The target is a RidA family protein from a Candidatus Parcubacteria bacterium.

Target sequence: MPKKEKPEGIVELEMPSQPFSLCVKIGKNFHFSGTVGEVKDGQVVGDLDEQLDAIFSKMLTALAACDLSVEDIYSATILLSGDMSGYGVVNTEWETMFSVTEIKPRRKAYAVAALPFGALVEIEFDAIRQCDGNGCSCHDLKEDAEVHPGD

Starting binder sequence: MTEEEKQEFLEAMAAEIEVVLADMYALFDKVFAGEATIEEVKEMIEILDYYSKLIAENEVLRNDRKHFNYFATISNYKKFFEKFLKKMEAAQ

Predicted starting complex, target first:
């Protein structure tokens, strides 16, 4: 079974005192912590649109730290504070964020009573290291696994 | 182009793009702080447009994982700054 690992680039993004990892890698899967917008003086900054921009900036930074891009995200969860009234704004921003991808991540969204720091929105996502096409093949073992008698 | 020349090109381009990304991230923070000017945002959009096209139009760059990741990031930030510019101009 693959072991739980912390991506090296994620260590550089973490605050020293936080009681959780920003990302945990298991095999080729990267599991990122839920993210809220920018927090100042214990409160999230901005309206829903501004909070989403900050969340996506943090997601892009975390992906870059793992040598990934939005193309590698396969699953996401969206949490909205209080009700679903912000869902349309989320969908508009989402379409822009994933416009460069061929296959959009699967997703679920729902409302919760509250989020940390009074946030209006929180997003959690998972990514996978995909084959990059540079010699990655499910059949490479046949070409490299040839064993000569008498070796 | 030799494999050594190709690798040197990729490393040089990455170093150049990383400087652009650092400036890009700094401007994003300035927009959130209300400290960015319309001129700074317009200039960044032009810079990001240049680099996104540079990567997309160069076979060596676009087929390299690291540079493809740069392209995706740059494309998303260009769209952020275009949205910011529209909001800033509407407020002026």
């Amino acid at each position: 079974m693959p072991k739980k690992e912390k991506p090296e680039g994620i260590v550089e993004l973490e605050m020293p005192s936080q009681p959780f990892s920003l990302c945990v890698k298991i095999g080729k899967n990267f599991h990122f912590s839920g993210t809220v917008g920018e927090v100042k003086d214990g409160q999230v900054v901005g309206d829903l649109d501004e909070q989403l921009d900050a969340i996506f900036s943090k997601m892009l930074t975390a992906l870059a730290a793992c040598d990934l891009s939005v193309e590698d995200i396969y699953s996401a969860t969206i949490l909205l504070s209080g009700d679903m009234s912000g869902y349309g704004v989320v969908n508009t921003e989402w379409e822009t964020m994933f416009s460069v991808t061929e296959i959009k991540p699967r997703r679920k969204a729902y409302a919760v009573a509250a989020l940390p720091f009074g946030a209006l929105v929180e997003i959690e996502f998972d990514a996978i290291r995909q084959c990059d096409g540079n010699g990655c093949s499910c059949h490479d073992l046949k070409e490299d696994a040839e064993v000569h008698p008498g070796d | 182009m030799t494999e050594e020349e190709k690798q040197e090109f990729l490393e040089a381009m990455a170093a150049e793009i990383e400087v652009v990304l650092a400036d890009m991230y700094a401007l994003f923070d300035k927009v959130f702080a209300g400290e960015a000017t319309i001129e700074e945002v317009k200039e960044m959009i032009e810079i990001l447009d240049y680099y996104s096209k540079l990567i997309a139009e160069n076979e060596v760059l676009r087929n390299d994982r690291k540079h493809f990741n740069y392209f995706a990031t740059i494309s998303n930030y260009k769209k952020f700054f275009e949205k910011f510019l529209k909001k800033m101009e509407a407020a002026q």

Each effect reported here rests on a computer model of the complex, so structures and outcomes alike are predicted rather than measured.

Candidate 1 makes A72->D/F80->K in helix 4 of the starting binder, the first incumbent. A72 grazes target S69, while F80 rests against target F56 and L60. The candidate is predicted to bind much more weakly, and the model cannot place it reliably. Putting a charge against hydrophobic side chains is a plausible cause, but the pair does not show which mutation is responsible.

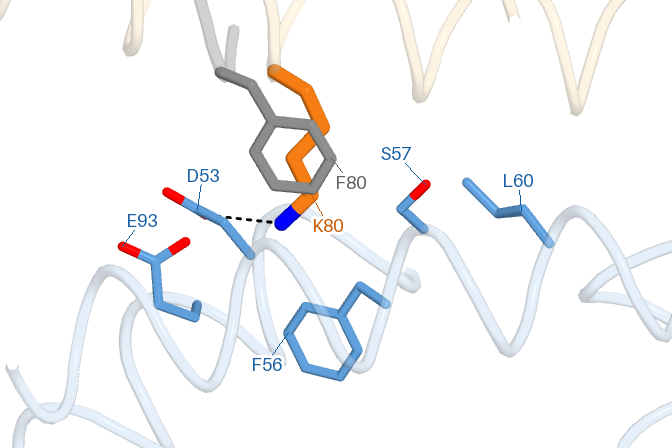
F80->K beside target D53, F56, S57, L60 and E93, with the old side chain gray, the new one orange and target residues blue. Each close-up shows one of several predicted models, with close polar atoms joined by dashes; the text counts only contacts that most of the models share.

Candidate 2 introduces L21->M in binder helix 1, where the leucine has no consistent contact with the target. Predicted binding is stronger, and this design becomes the incumbent. The methionine has no such contact either, so the interface offers no direct explanation. An effect on the binder's own packing is possible.

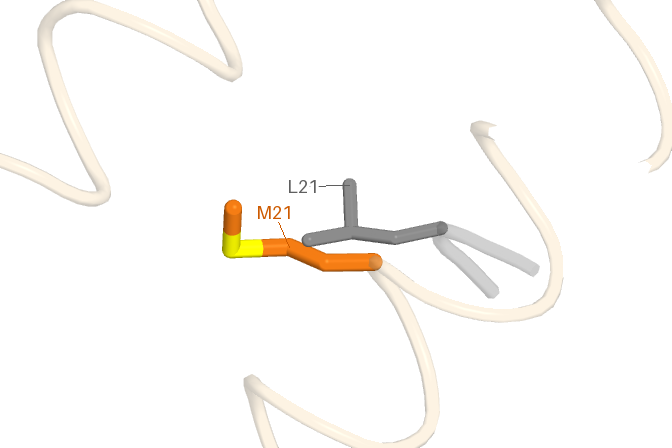
L21->M, with no target residue near enough to be drawn.

Candidate 3 combines N63->Q/N69->H. Binder N63, in helix 3, makes no lasting target contact. N69, in helix 4, lies against target L68 and S69 and hydrogen bonds to S69 and the D67 backbone. Predicted binding is far weaker than the incumbent's. H69 touches target L63, A64 and S69 without those hydrogen bonds, and Q63 remains uninvolved. The lost bonds may matter, though the histidine is not tested alone.

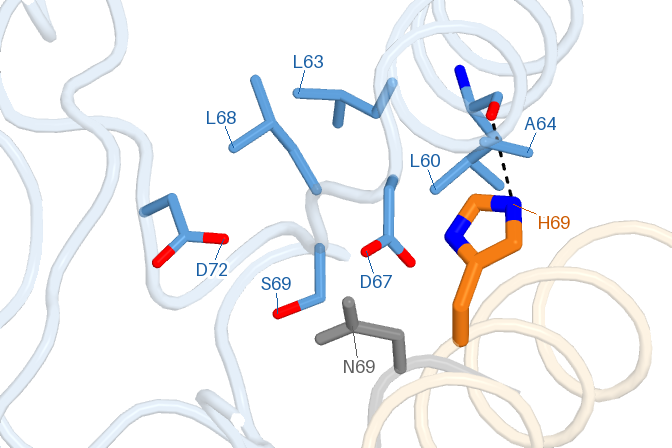
N69->H among target L60, L63, A64, D67, L68, S69 and D72.

Candidate 4 carries F71->P/S75->I, at two helix 4 positions that only brush target V100. It is predicted to bind much more weakly. I75 now packs against V100 and binder F84 reaches target D53, but P71 has no stable contact. Binder F68 loses target E71, F80 loses target D53, and N69 loses its hydrogen bond to target S69. Proline lacks the backbone NH that a helix needs, so it may distort the main binding helix, although the isoleucine could also contribute.

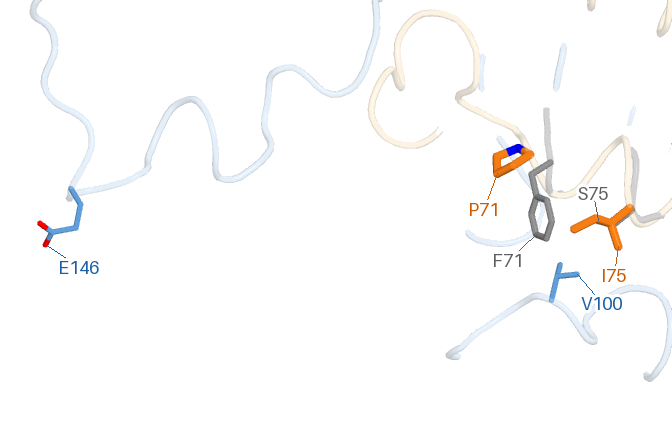
S75->I and F71->P, with target V100 and E146.

Candidate 5 is F80->K alone. In the incumbent, the phenylalanine covers target D53, F56, S57 and L60, all on one helix. Predicted binding is far weaker, with no dependable arrangement of the complex. This mutation is therefore damaging by itself. Lysine probably cannot replace the ring's broad nonpolar surface, even with an acidic target residue nearby.

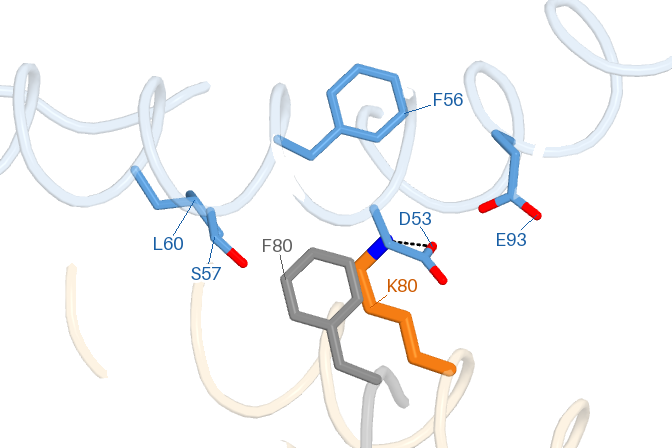
F80->K facing target D53, F56, S57, L60 and E93.

Candidate 6 is A72->D alone, replacing an alanine in light contact with target S69, V70 and V100. It is predicted to bind much more weakly, and again no reliable complex emerges. With the rest of this binder unchanged, the carboxylate may be poorly accommodated between the valines and close to acidic target E71.

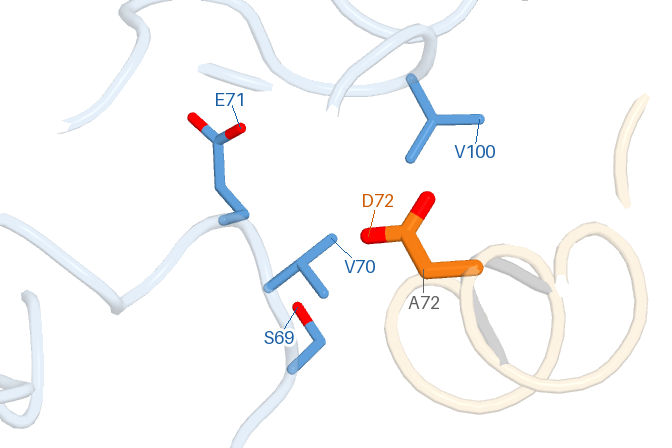
A72->D superimposed on the incumbent's pose, near target S69, V70, E71 and V100.

Candidate 7 pairs F28->I/R62->W. F28 reaches from binder helix 1 to pack against target S57, whereas R62 in helix 3 has no regular partner on the target. Predicted binding weakens greatly. I28 only skims S57, W62 finds no partner, and binder N69 loses its hydrogen bond to target S69. The shorter side chain at 28 may leave a gap, but an indirect effect of the tryptophan cannot be excluded.

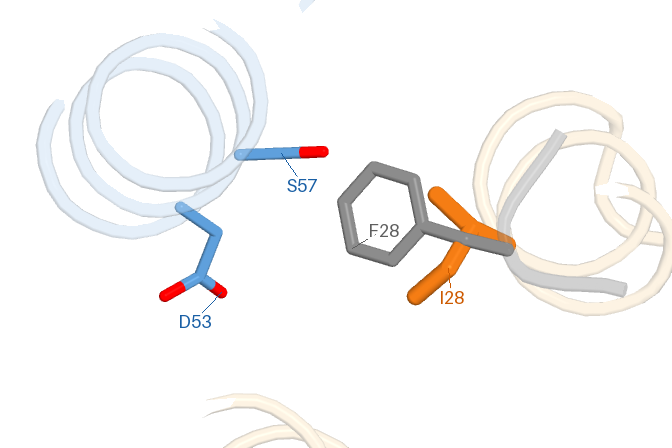
F28->I opposite target D53 and S57.

Candidate 8 makes K83->R/K87->M near the end of binder helix 4. K83 forms salt bridges with target D49, D53 and E93, and K87 also pairs with D49. The candidate is predicted to bind far more weakly, and its placement on the target is uncertain. Methionine removes a charge facing this acidic patch, while arginine keeps one but changes its shape and reach. Either could disturb the network.

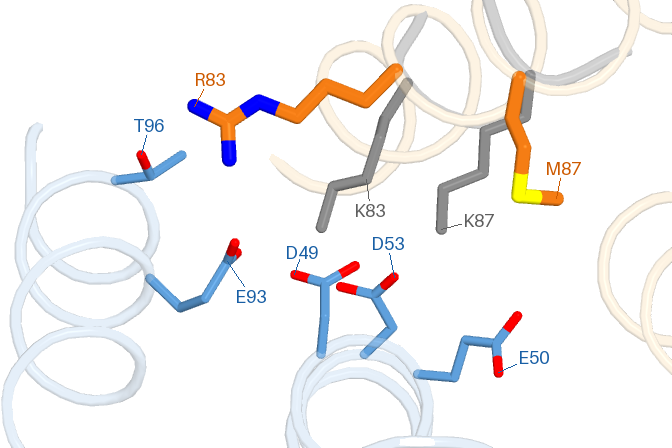
K83->R and K87->M overlaid on the incumbent's pose, with target D49, E50, D53, E93 and T96.

Candidate 9 introduces N76->K in the middle of binder helix 4. The asparagine lies against target L60 and M97 and hydrogen bonds to the M97 backbone. Predicted binding is much weaker. K76 makes the same contacts, so they do not explain the loss. One possibility is the cost of holding a positive charge between hydrophobic side chains.

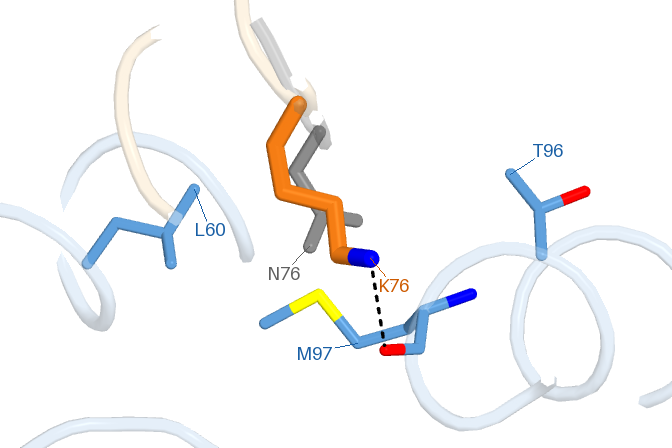
N76->K next to target L60, T96 and M97.

Candidate 10 combines N63->L/Y77->V. Binder N63 has no persistent target contact, while Y77 in helix 4 packs against target S57 and L60 and hydrogen bonds to S57, including its backbone. This candidate is predicted to bind much more weakly and yields no trustworthy pose. Valine has neither tyrosine's reach nor its hydroxyl, making it the likelier cause, though the mutations are not separated.

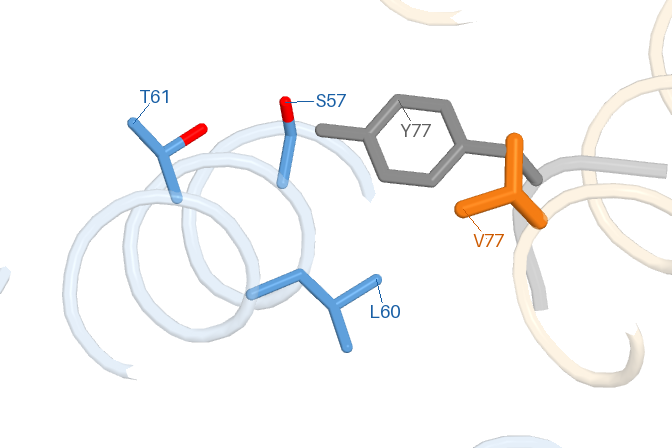
Y77->V with target S57, L60 and T61.

Candidate 11 carries F71->K/K79->M in binder helix 4. F71 just touches target V100, and K79 lies along target T96. Predicted binding is essentially unchanged, and the incumbent stays. K71 has no stable contact, while M79 keeps the packing on T96. Binder F28, F32 and N76 pick up target D53, E50 and V70, respectively, without evident benefit. The ring at 71 and the charge at 79 both appear dispensable, at least when changed together.

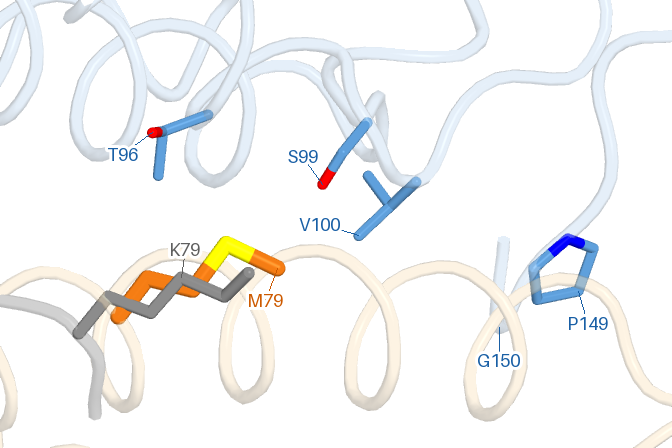
K79->M near target T96, S99, V100, P149 and G150.

Candidate 12 tests K79->I, replacing the same lysine that lies against target T96. Predicted binding is far weaker, and the model finds no convincing placement. Since methionine is tolerated here in candidate 11, shape probably matters more than charge. Lysine and methionine are long and flexible, whereas isoleucine branches next to the backbone and may fit poorly against T96.

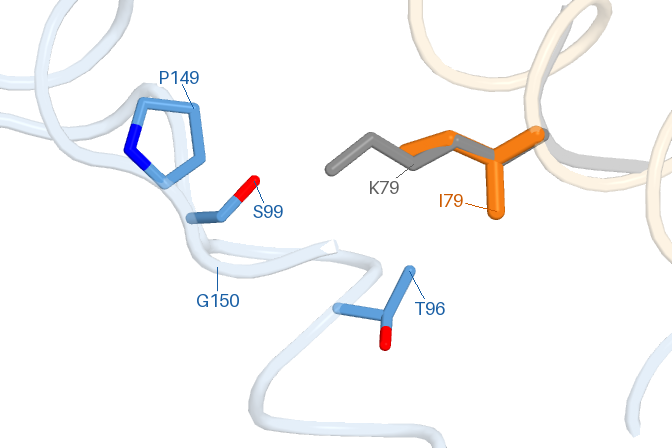
K79->I laid onto the incumbent's pose, near target T96, S99, P149 and G150.

Candidate 13 pairs R62->N/N69->H. Binder R62 has no steady role at the interface, while N69 packs and hydrogen bonds along the target loop from D67 to S69. It is predicted to bind much more weakly, with no reliable pose. Histidine at 69 has now accompanied a large loss alongside different partner mutations, which suggests, without proving, that its ring is a poor fit for this loop.

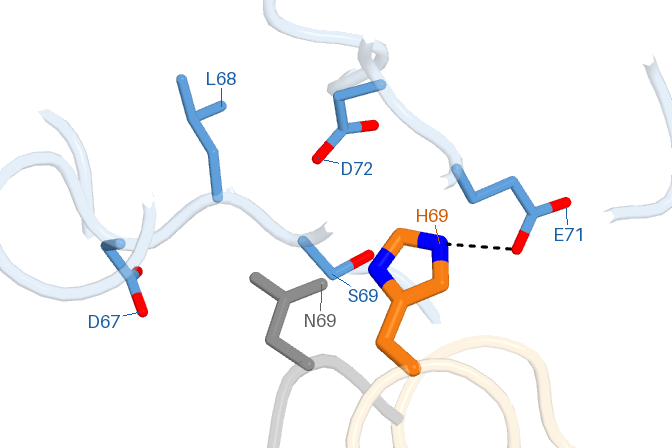
N69->H beside target D67, L68, S69, E71 and D72.

Candidate 14 makes A56->P/A72->Y. Binder A56, in helix 2, has no consistent target contact, and A72 lightly touches target S69, V70 and V100. Predicted binding is weaker. Y72 packs against all of these and target E71, to which it also hydrogen bonds, while P56 remains out of contact. Binder N69 gains a hydrogen bond to target D67 but loses the one to S69, and binder F68 loses target E71. The tyrosine may displace its neighbors, or the proline may disturb helix 2.

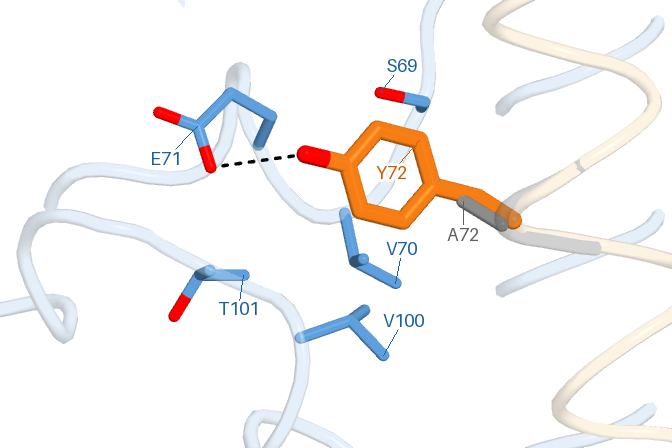
A72->Y among target S69, V70, E71, V100 and T101.

Candidate 15 combines A72->D/N76->W. A72 has only its glancing contacts with target S69, V70 and V100, and N76 touches target L60 and M97, hydrogen bonding to the latter's backbone. The candidate is predicted to bind more tightly and becomes the incumbent, carrying both mutations forward with M21. The binder shifts, and W76 spreads across target D53, F56, S57, L60 and M97, giving up the hydrogen bond. Binder D72 makes only light contacts, and N69 loses its earlier hydrogen bonds and its packing on target L68.

Because A72->D alone is harmful in candidate 6, the tryptophan probably drives the gain by covering a largely hydrophobic patch. The shifted pose may also make the aspartate acceptable. N76->W is not tested alone, so whether the aspartate helps is unknown.

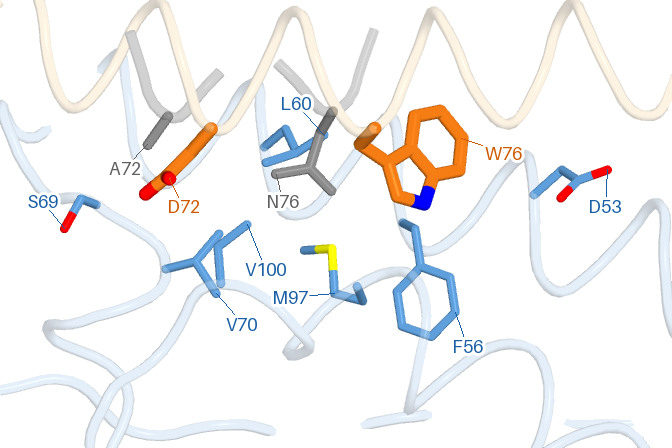
N76->W and A72->D with target D53, F56, L60, S69, V70, M97 and V100.

Candidate 16 reverses two charges with D72->R/K79->D. Binder D72 skims target S69, V70, E71 and V100, while K79 packs on target T96 and hydrogen bonds to S99. Predicted binding is much weaker than the new incumbent's. R72 forms a salt bridge with target E71 and both packs on V100 and hydrogen bonds to its backbone, but D79 has no stable contact. The pose moves, and binder K83 and K87 both lose their salt bridges to target D49. These losses apparently outweigh the new contacts, though neither mutation can be singled out.

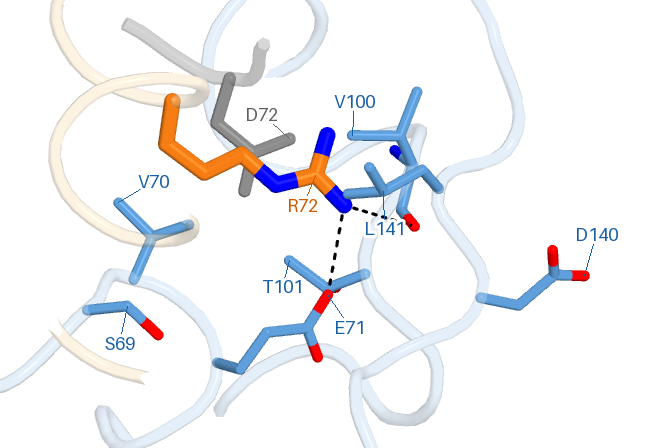
D72->R near target S69, V70, E71, V100, T101, D140 and L141.

Candidate 17 introduces R65->F at the start of binder helix 4. The arginine hydrogen bonds to the backbone of target D67 and forms a salt bridge with target D72, but also sits near the like charge of target R129. Predicted binding is about the same, so the mutation is not kept. In a shifted pose, F65 packs against target D67, L68, S69 and H139. New packing and relief of repulsion may roughly offset the lost polar interactions.

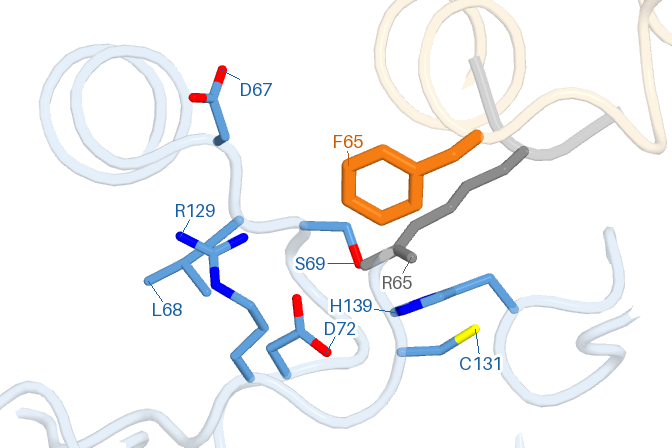
R65->F with target D67, L68, S69, D72, R129, C131 and H139.

Candidate 18 carries F32->R/N69->S. F32 in binder helix 1 rests on target A54, and N69 touches target S69 and hydrogen bonds to the L68 backbone. It is predicted to bind more tightly and replaces the incumbent. The pose shifts, R32 forms a salt bridge with target E38, and binder S69 keeps the bond to L68. The added charge pair and a smaller residue against the loop are both plausible contributors, and their effects are not separated.

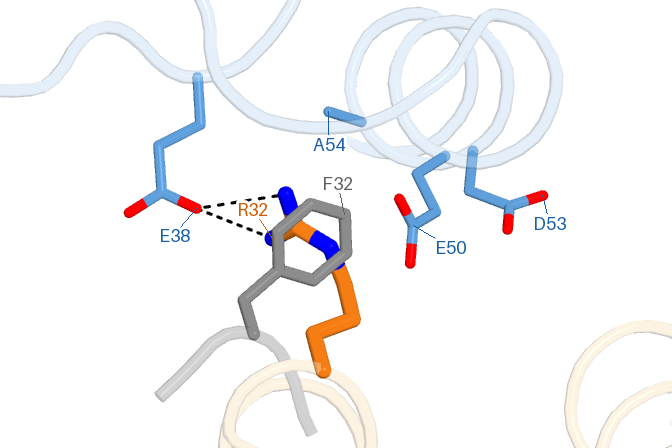
F32->R near target E38, E50, D53 and A54.

Candidate 18 is the best design overall, differing from the start by L21->M/F32->R/N69->S/A72->D/N76->W. Its interface is modelled with confidence, and it is predicted to bind much more tightly than the starting binder.

Final binder sequence: MTEEEKQEFLEAMAAEIEVVMADMYALFDKVRAGEATIEEVKEMIEILDYYSKLIAENEVLRNDRKHFSYFDTISWYKKFFEKFLKKMEAAQ

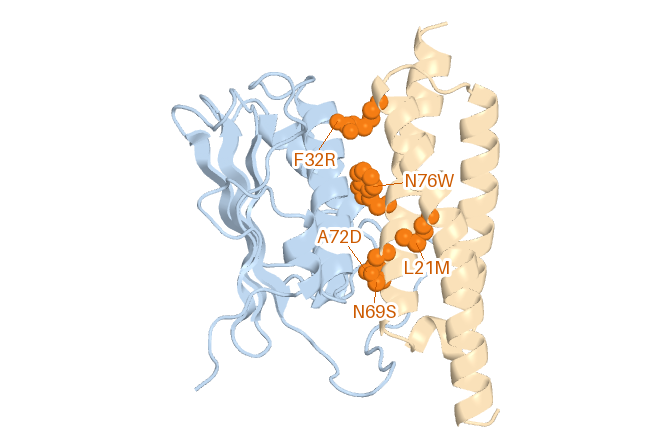
The final complex, with the target pale blue, the binder pale orange and side chains that differ from the start shown as orange spheres.

For this target, the predictions favor a binder whose helix 4 presents aromatic side chains to the surface formed by target D53, F56, S57, L60 and M97. In the best design these are W76, Y77, which also hydrogen bonds to S57, and F80, supported by F28 from helix 1. Positive charges face the acidic surroundings, with binder K83 against target D49, D53 and E93, K87 against D49, and R32 against E38. Binder position 79 appears to need a long, unbranched side chain along target T96. A small hydrogen-bonding residue suits position 69, and D72, which bonds to the backbone of target V70 in the final model, is favored only in designs with W76. Positions 65 and 71 appear more permissive, and methionine is preferred to leucine at 21 for reasons the contacts do not reveal.

The predictions argue against lysine at binder positions 76 or 80 and isoleucine at 79. With less certainty, because the mutations come in pairs, they also disfavor histidine at 69, smaller side chains at 28 or 77, changes to the lysines at 83 and 87, and proline within the helices. Added contacts at one position do not reliably improve predicted binding when established ones are lost elsewhere.